The target was the flagellar FliJ protein, with this sequence: MKKFNFKLEPLLEYRQRLEDILRKDLAEAGRLLDVEEGKLKSLKVTHRDSITEVERLKGEDNNTEELKLYYNYLVGLKGYMEEQSLMVARSREVYEGQRQKLVESARERRSVELVKERAQRLHETEENREDQKITDDIGSSRFIRGAIIEKS

The starting design was a 68-residue minibinder: MSADEYDELIELIEEALESGDPVTTAQTLPEALKALHSSSDTTDPKVRKKRRALIELINAALKEMSRR

Backbone model:
């Protein structure tokens, strides 16, 4: 029984390693995107809580100096939220770029795999044809031997 | 509000500003703003000085936020 030997195995191994590197790159880009999205989420929660607090303070007290500081804070916070939204957008672009690189790499690796799978099926087909030929020869020999016994 | 409490808030804001992280700075200010609003002015010169320092620091932080 002849061993199957795929001539492009080194290329397949190289493509697999490249894909593994790109998976790590995508995971890192995803982690960084999650960090930036988390910051924006925290700013949004802080903004909502601060609006609620300002409305509560308006109802309890007319201390306009400290309340003015709070309103100035809300203006600044809105600016930070806008800047952080841009950071999220940039991080998402990086993530999508890495995702597309991985998709292309996976497609290239799969192309080599399909070549290997076809070669394996061809090898199995040739093995089966050889096995069937041997079985037919054995069966004919047994039939000839069995026919001699039965004549007797 | 005690002099120690003003010192704690000042330190928190100063550390946030030194970090250079706008999100950290933005998240530290509500505690200080709430504390300022909830506290009255005082006749103790030491505490009054620290209250003014906190207000000045908050204004500096707000200017940094507005530069964006």
């Amino acid at each position: 029984m002849k061993k199957f030997n795929f001539k492009l195995e080194p290329l397949l191994e190289y493509r697999q390693r490249l894909e593994d590197i790109l998976r790590k790159d995508l995971a890192e880009a995803g982690r960084l995107l999650d960090v930036e999205e988390g910051k924006l989420k925290s700013l949004k929660v802080t903004h909502r809580d601060s609006i609620t607090e300002v409305e509560r303070l308006k109802g309890e007290d007319n201390n306009t100096e400290e309340l003015k500081l709070y309103y100035n804070y809300l203006v600044g916070l809105k600016g930070y939220m806008e800047e952080q939204s841009l950071m999220v957008a940039r991080s998402r672009e990086v993530y999508e770029g890495q995702r597309q690189k991985l998709v292309e790499s996976a497609r290239e690796r799969r192309s080599v795999e399909l070549v290997k799978e076809r070669a394996q099926r061809l090898h199995e087909t040739e093995e089966n044809r050889e096995d069937q030929k041997i079985t037919d020869d054995i069966g004919s020999s047994r039939f000839i031997r069995g026919a001699i016994i039965e004549k007797s | 509000m005690s002099a120690d409490e003003y010192d704690e808030l000042i330190e928190l804001i100063e550390e946030a500003l030194e970090s250079g992280d706008p999100v950290t700075t933005a998240q530290t200010l509500p505690e200080a703003l709430k504390a300022l609003h909830s506290s009255s002015d005082t006749t103790d010169p030491k505490v009054r000085k620290k209250r003014r320092a906190l207000i000045e620091l908050i204004n500096a932080a707000l200017k940094e936020m507005s530069r964006r």

All structures and binding outcomes here were computed, not measured.

The first step introduced H37R into the binder's second helix, and the predicted interaction matched that of the starting design. H37 had rested against target residues L57 and N63. Arginine kept the L57 contact, reached E66 and formed salt bridges with the target's E53 and E60, but it also approached the positively charged target residue R56. That repulsion may have offset the new attractions. The starting sequence remained the working design.

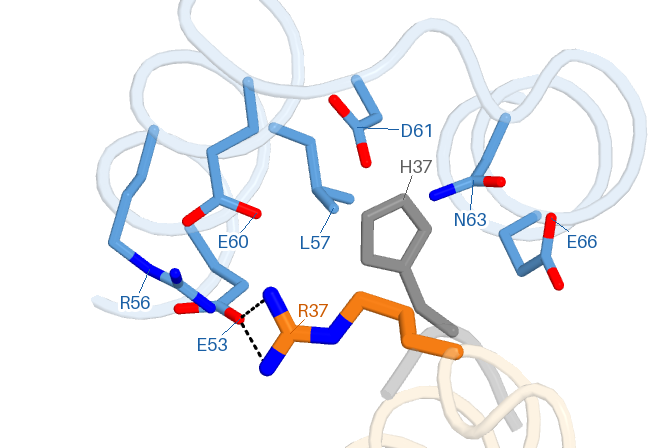
H37R, with the old side chain in gray, the new one in orange and target residues, including E53, R56, L57 and E60, in blue. Throughout, dashed lines are the polar contacts of just the one model drawn; only those that persist from model to model count as bonds in the text.

With R51P and L62Y together in the third helix, predicted affinity fell sharply. R51 had formed a salt bridge with target E66, and L62 had lain against target N72 and Y73. The variant could not be placed reliably on the target. Proline can disrupt a helix and tyrosine needs more room than leucine, so either mutation could have been responsible. Neither was kept.

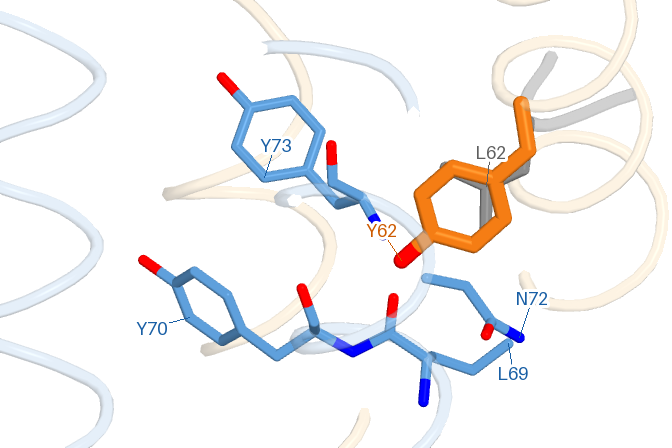
L62Y near target L69, Y70, N72 and Y73, with the variant laid onto the earlier design's pose.

In the predictions, S40R appeared to be neutral. The serine, in a binder loop, had made no lasting contact, and the longer arginine only grazed target D61 and E66. Opposite charges so loosely associated probably contributed little, and the working design stayed as it was.

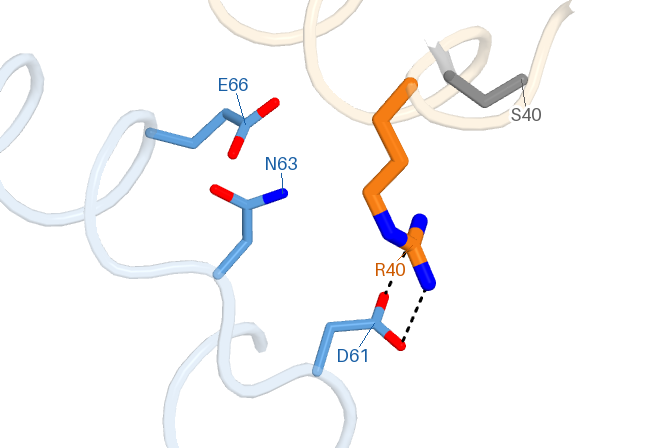
S40R beside target D61, N63 and E66.

When the binder took on L33K, its modelled engagement with the target was severely impaired. From the second helix, L33 had nestled against target L69, Y70 and Y73, whereas the variant had no dependable bound arrangement. Burying a charge among these largely nonpolar side chains would cost lysine its surrounding water, a likely reason for the loss. Leucine was retained.

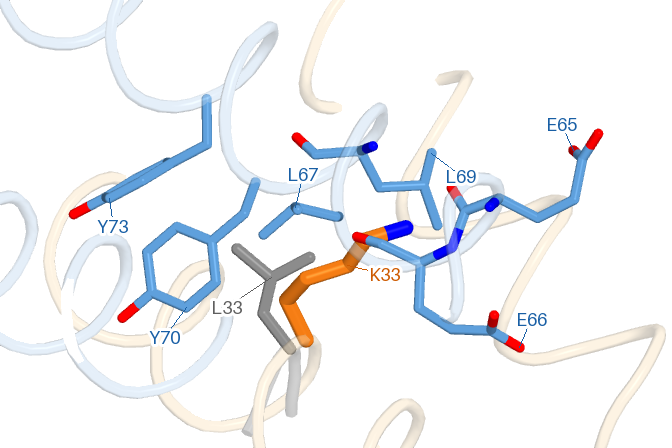
L33K near target L69, Y70 and Y73, with the variant superimposed on the earlier design's pose.

Combining I55F and R68E gave a variant predicted to bind about as well as the working design. In the third helix, I55 had only brushed target L69, while phenylalanine settled against both L69 and E65. At the binder's C-terminus, glutamate largely gave up the contacts that R68 had made with target Y80 and E83. A gain and a loss may have cancelled, or both may have been unimportant. The pair was set aside.

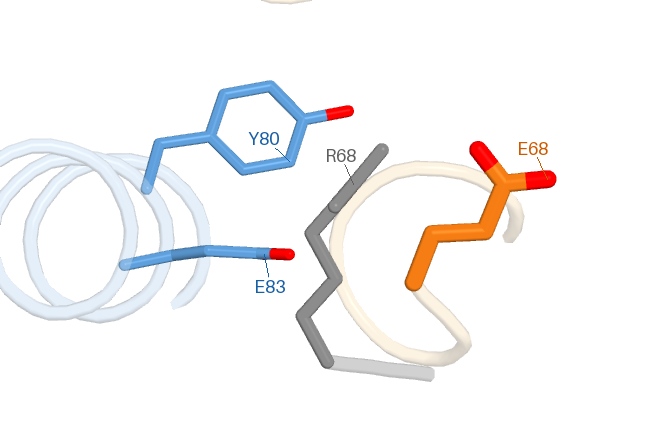
R68E beside target Y80 and E83.

Carrying M65A, the binder formed a weaker predicted interaction than the working design did. Near the end of the third helix, M65 had stretched across target Y73, G76, L77 and Y80, of which alanine reached only Y80. Binder T25 and I55 picked up contacts with target Y80 and L69, respectively, but these apparently could not replace the long nonpolar side chain. Methionine stayed.

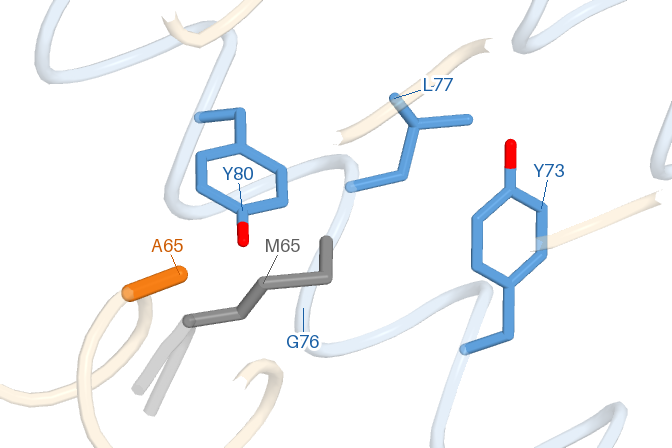
M65A with target Y73, G76, L77 and Y80.

Predicted affinity for the A26E variant dropped steeply. A26, in the second helix, had touched target Y80 and made a backbone hydrogen bond with target Y73. No credible complex emerged with glutamate, and the mutation was discarded. The close approach of the two chains here probably left little space for a larger, charged side chain.

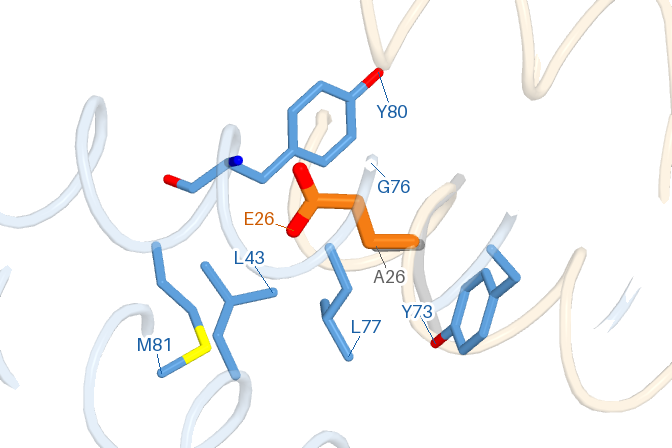
A26E among target L43, Y73, L77 and Y80, with the variant laid onto the earlier design's pose.

At the same position, A26G appeared to compromise computed binding, though less severely. The backbone hydrogen bond with target Y73 survived, but the contact with Y80 disappeared along with the methyl group. Glycine also favors helices less than alanine does, so lost packing and added flexibility could both have contributed. A26 remained.

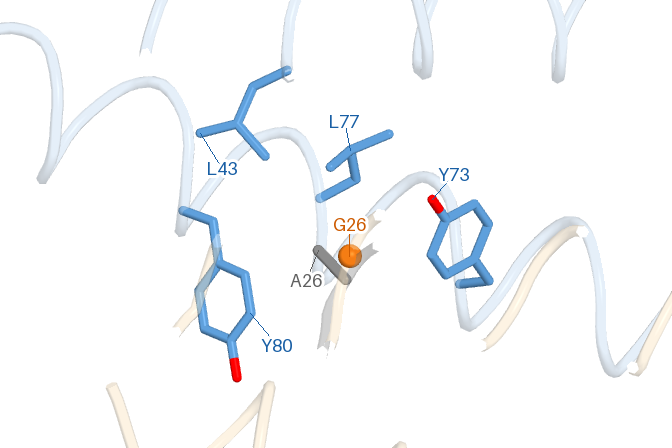
A26G with target L43, Y73, L77 and Y80.

Once the binder took on P22M, its predicted engagement was enhanced. At the start of the second helix, methionine leaned on target Y80, as proline had. Elsewhere, binder I58 gained a contact with target L69, while binder A26 lost target Y80 and binder M65 lost target Y73 and Y80. The flexible methionine may have fitted the aromatic ring better, but the contacts alone did not explain the gain. P22M entered the working design.

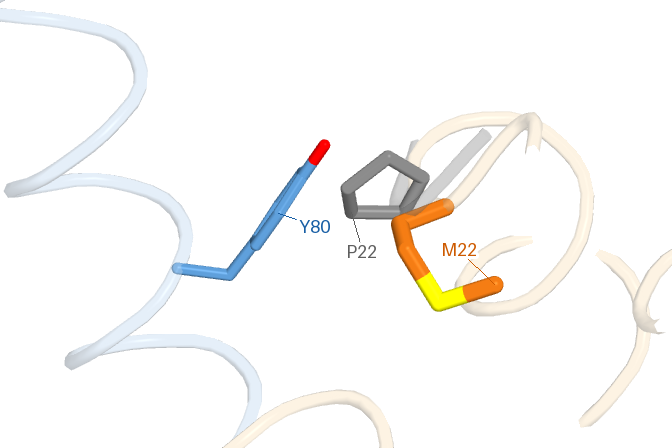
P22M next to target Y80.

With S40R added to this new background, the variant was predicted to equal the working design. Where serine had made no stable contact, arginine now formed a salt bridge with target D61 and lay against T64 and E66 of the target. Exposed salt bridges often yield little because water competes for both charges, which may have applied here. The mutation was not adopted at this step.

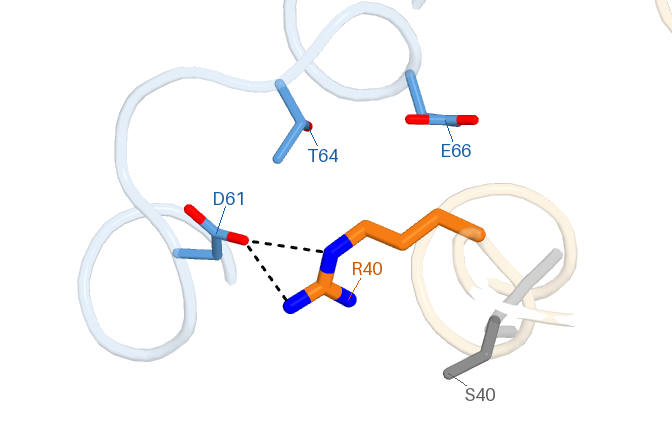
S40R near target D61, T64 and E66, with the old binder laid onto the new pose.

Carrying both S40R and L62I, the binder formed a stronger predicted interaction than the working design did. R40 again paired with target D61. I62 touched the same target residues as leucine, N72 and Y73, and nearby binder M65 regained its contact with Y73. Because S40R alone had just been neutral, the gain pointed to L62I, by itself or in concert with the arginine. Isoleucine branches closer to the backbone and may have adjusted the local fit. Both mutations were carried forward.

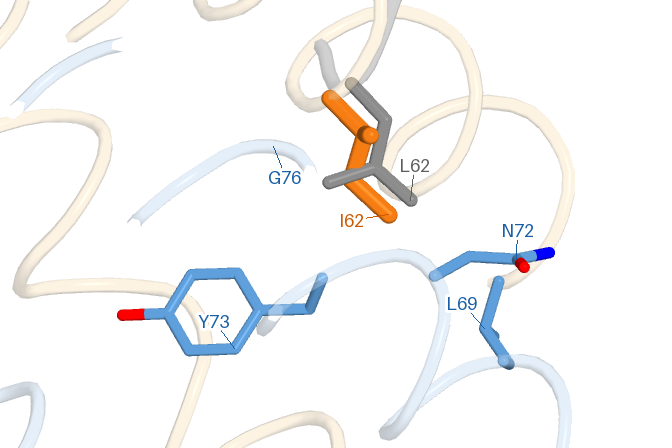
L62I with target L69, N72, Y73 and G76.

Predicted affinity for the Q27H variant stayed about the same. In the second helix, Q27 had only skimmed target S42 and T46, whereas histidine hydrogen-bonded to both and also met target L43. The new bonds may simply have replaced bonds to water, and the working design kept its glutamine.

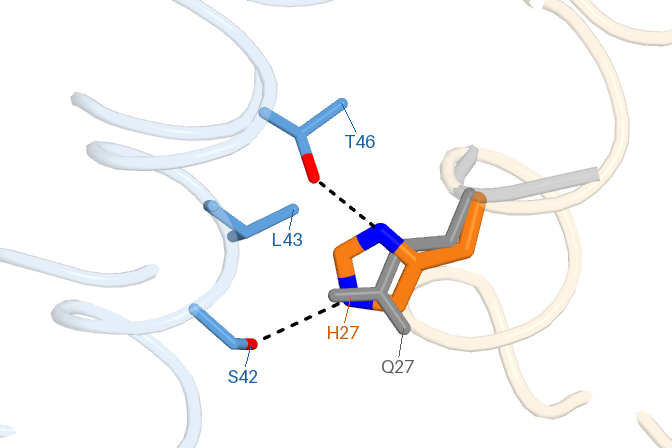
Q27H beside target S42, L43 and T46.

In the models, Q27H paired with L33W appeared to compromise binding greatly. H27 made a hydrogen bond to target T46. Tryptophan retained target Y70 and reached L57, but lost leucine's contacts with L69 and Y73, and binder M65 parted from target L77. Since Q27H alone had been neutral, the likely cause was L33W, whose large ring system presumably could not sit where leucine had. Both mutations were dropped.

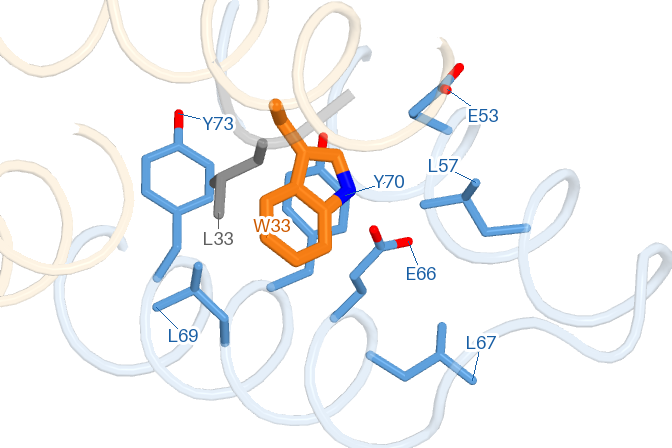
L33W among target L57, L69, Y70 and Y73.

When the binder took on R51Q, its predicted engagement was preserved. The salt bridge with target E66 vanished, and glutamine found no steady partner, so the bridge seemed dispensable. This suggested that the earlier loss with R51P and L62Y had arisen from the proline or the tyrosine rather than from removal of the charge. The working design retained R51.

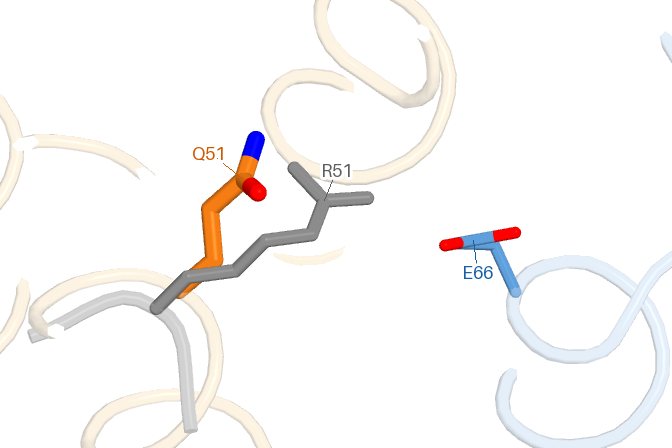
R51Q near target E66.

The M65Q mutation left the working design as by far the better predicted binder. Methionine had lain along target Y73, G76 and L77, while glutamine made only glancing contact with Y73, L77 and Y80. The two side chains are similar in length, so the polar amide was probably ill suited to this surface. Together with M65A, the result implied that the position needed both reach and nonpolar character.

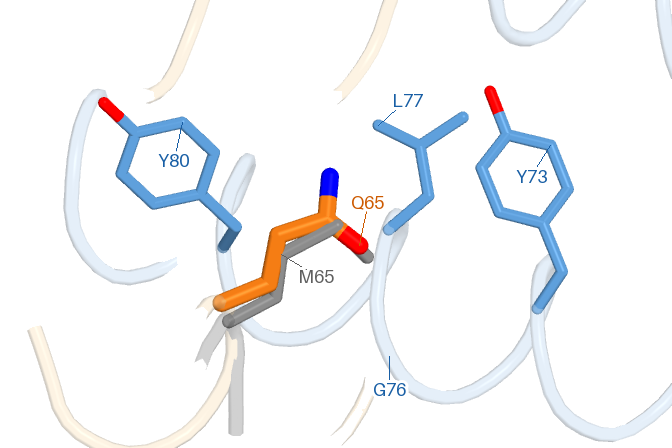
M65Q with target Y73, G76, L77 and Y80.

Carrying A26Q, the binder formed a much weaker predicted interaction, and the mutation was rejected. Glutamine kept the backbone hydrogen bond with target Y73 and added contacts with L43 and Y80, while binder H37 gained a hydrogen bond to target E66. However, binder V23 lost target L43, and binder I58 lost target L69. As suspected for glutamate, the larger side chain may have crowded the interface, making its own contacts at the expense of others.

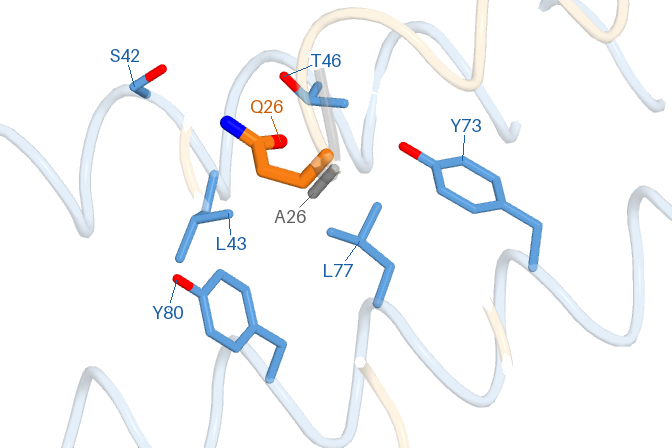
A26Q among target L43, Y73, L77 and Y80.

Predicted affinity for the P30F variant went up. In the middle of the second helix, proline had touched only target Y73. Phenylalanine kept that contact and extended to target T46, D49, S50, E53 and Y70. Binder M22 also gained target E83 and Q84, and binder V23 gained target S42, although binder I58 drew away from target L69. The ring probably filled space that proline had left empty, and removing a proline may also have steadied the helix. P30F joined the working design.

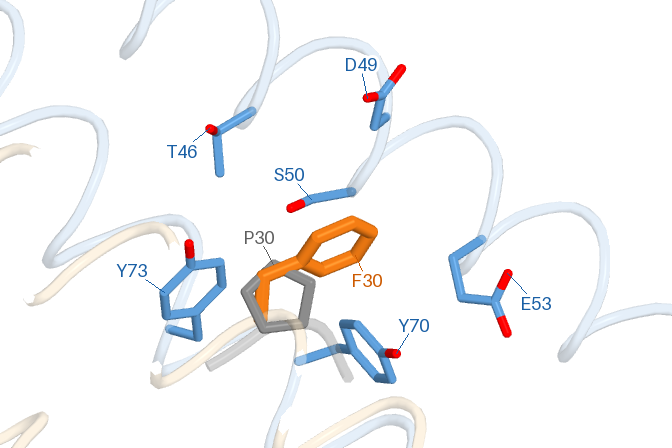
P30F with target T46, D49, S50, E53, Y70 and Y73.

Introduced together, L33F and M65F appeared to weaken modelled binding. F33 held target L69 and Y70 but lost Y73, and F65 held target Y73, G76 and Y80 but lost L77. The contacts just gained by binder M22 and V23 disappeared, while binder I58 returned to target L69. Rigid rings may have fitted less well than the aliphatic side chains, but the effects of the two mutations could not be separated. Neither was adopted.

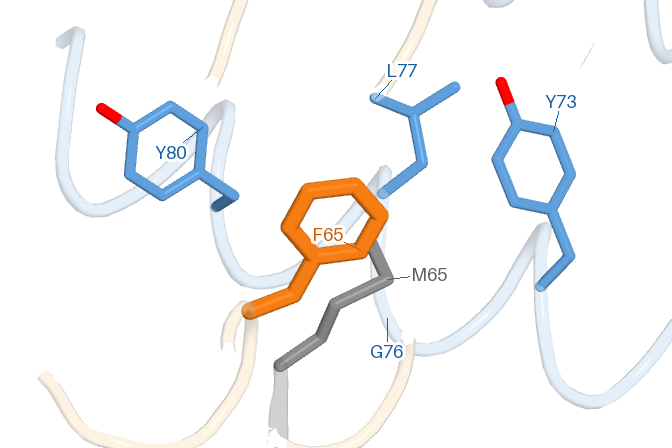
M65F beside target Y73, G76, L77 and Y80.

With A35G and I58V, the binder's predicted engagement was essentially preserved. Position 35, in the second helix, had no lasting target contact before or after. In the third helix, valine gave up the faint contact between I58 and target L69, and elsewhere binder R40 gained a salt bridge with target E66. Both mutated positions seemed peripheral to binding, and the working design was left unchanged.

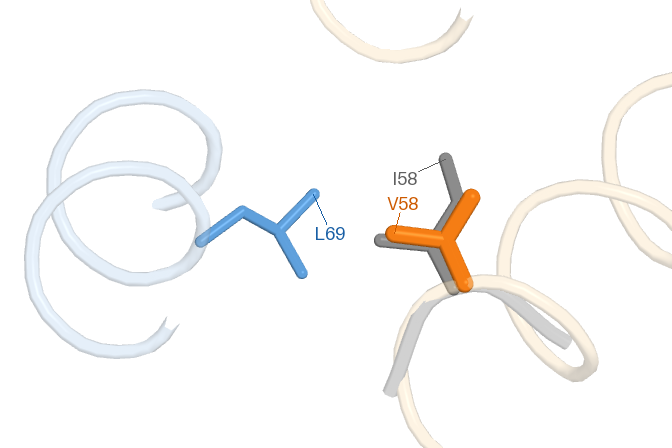
I58V near target L69.

The best design overall carried P22M, P30F, S40R and L62I. Its interface was modelled with confidence, and it was predicted to bind far better than the starting design. Its sequence was: MSADEYDELIELIEEALESGDMVTTAQTLFEALKALHSSRDTTDPKVRKKRRALIELINAAIKEMSRR

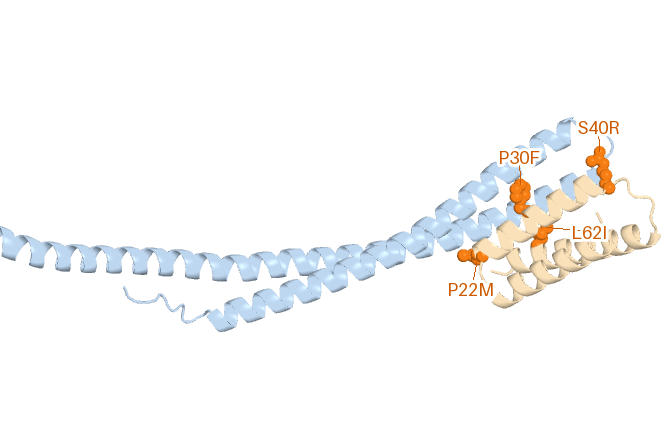
The whole final complex, with the target in pale blue, the binder in pale orange and the side chains that differ from the start as orange spheres.

Against this target, the predictions favored closely fitted nonpolar side chains along the helical surface formed by target L69, Y70, Y73, G76, L77 and Y80. Target Y73 lay at the center, contacted by binder A26, L29, F30, L33, I62 and M65. Among the residues tried in the binder, the preferred ones were methionine at 22 against target Y80, a small alanine at 26, an aromatic phenylalanine at 30, a medium-sized leucine at 33 and a long, flexible methionine at 65. Isoleucine at 62 was also favored, although it was tested only alongside R40.

The predictions disfavored either enlarging or removing the side chain at binder position 26, placing a charge or, probably, a bulky ring at 33, and making 65 short or polar. New hydrogen bonds or salt bridges at 27, 37 and 40 brought no clear predicted benefit on their own, and the salt bridge at 51 could be lost without evident cost. What the models chiefly rewarded was nonpolar packing around target Y73 and Y80, with each side chain sized to the space available.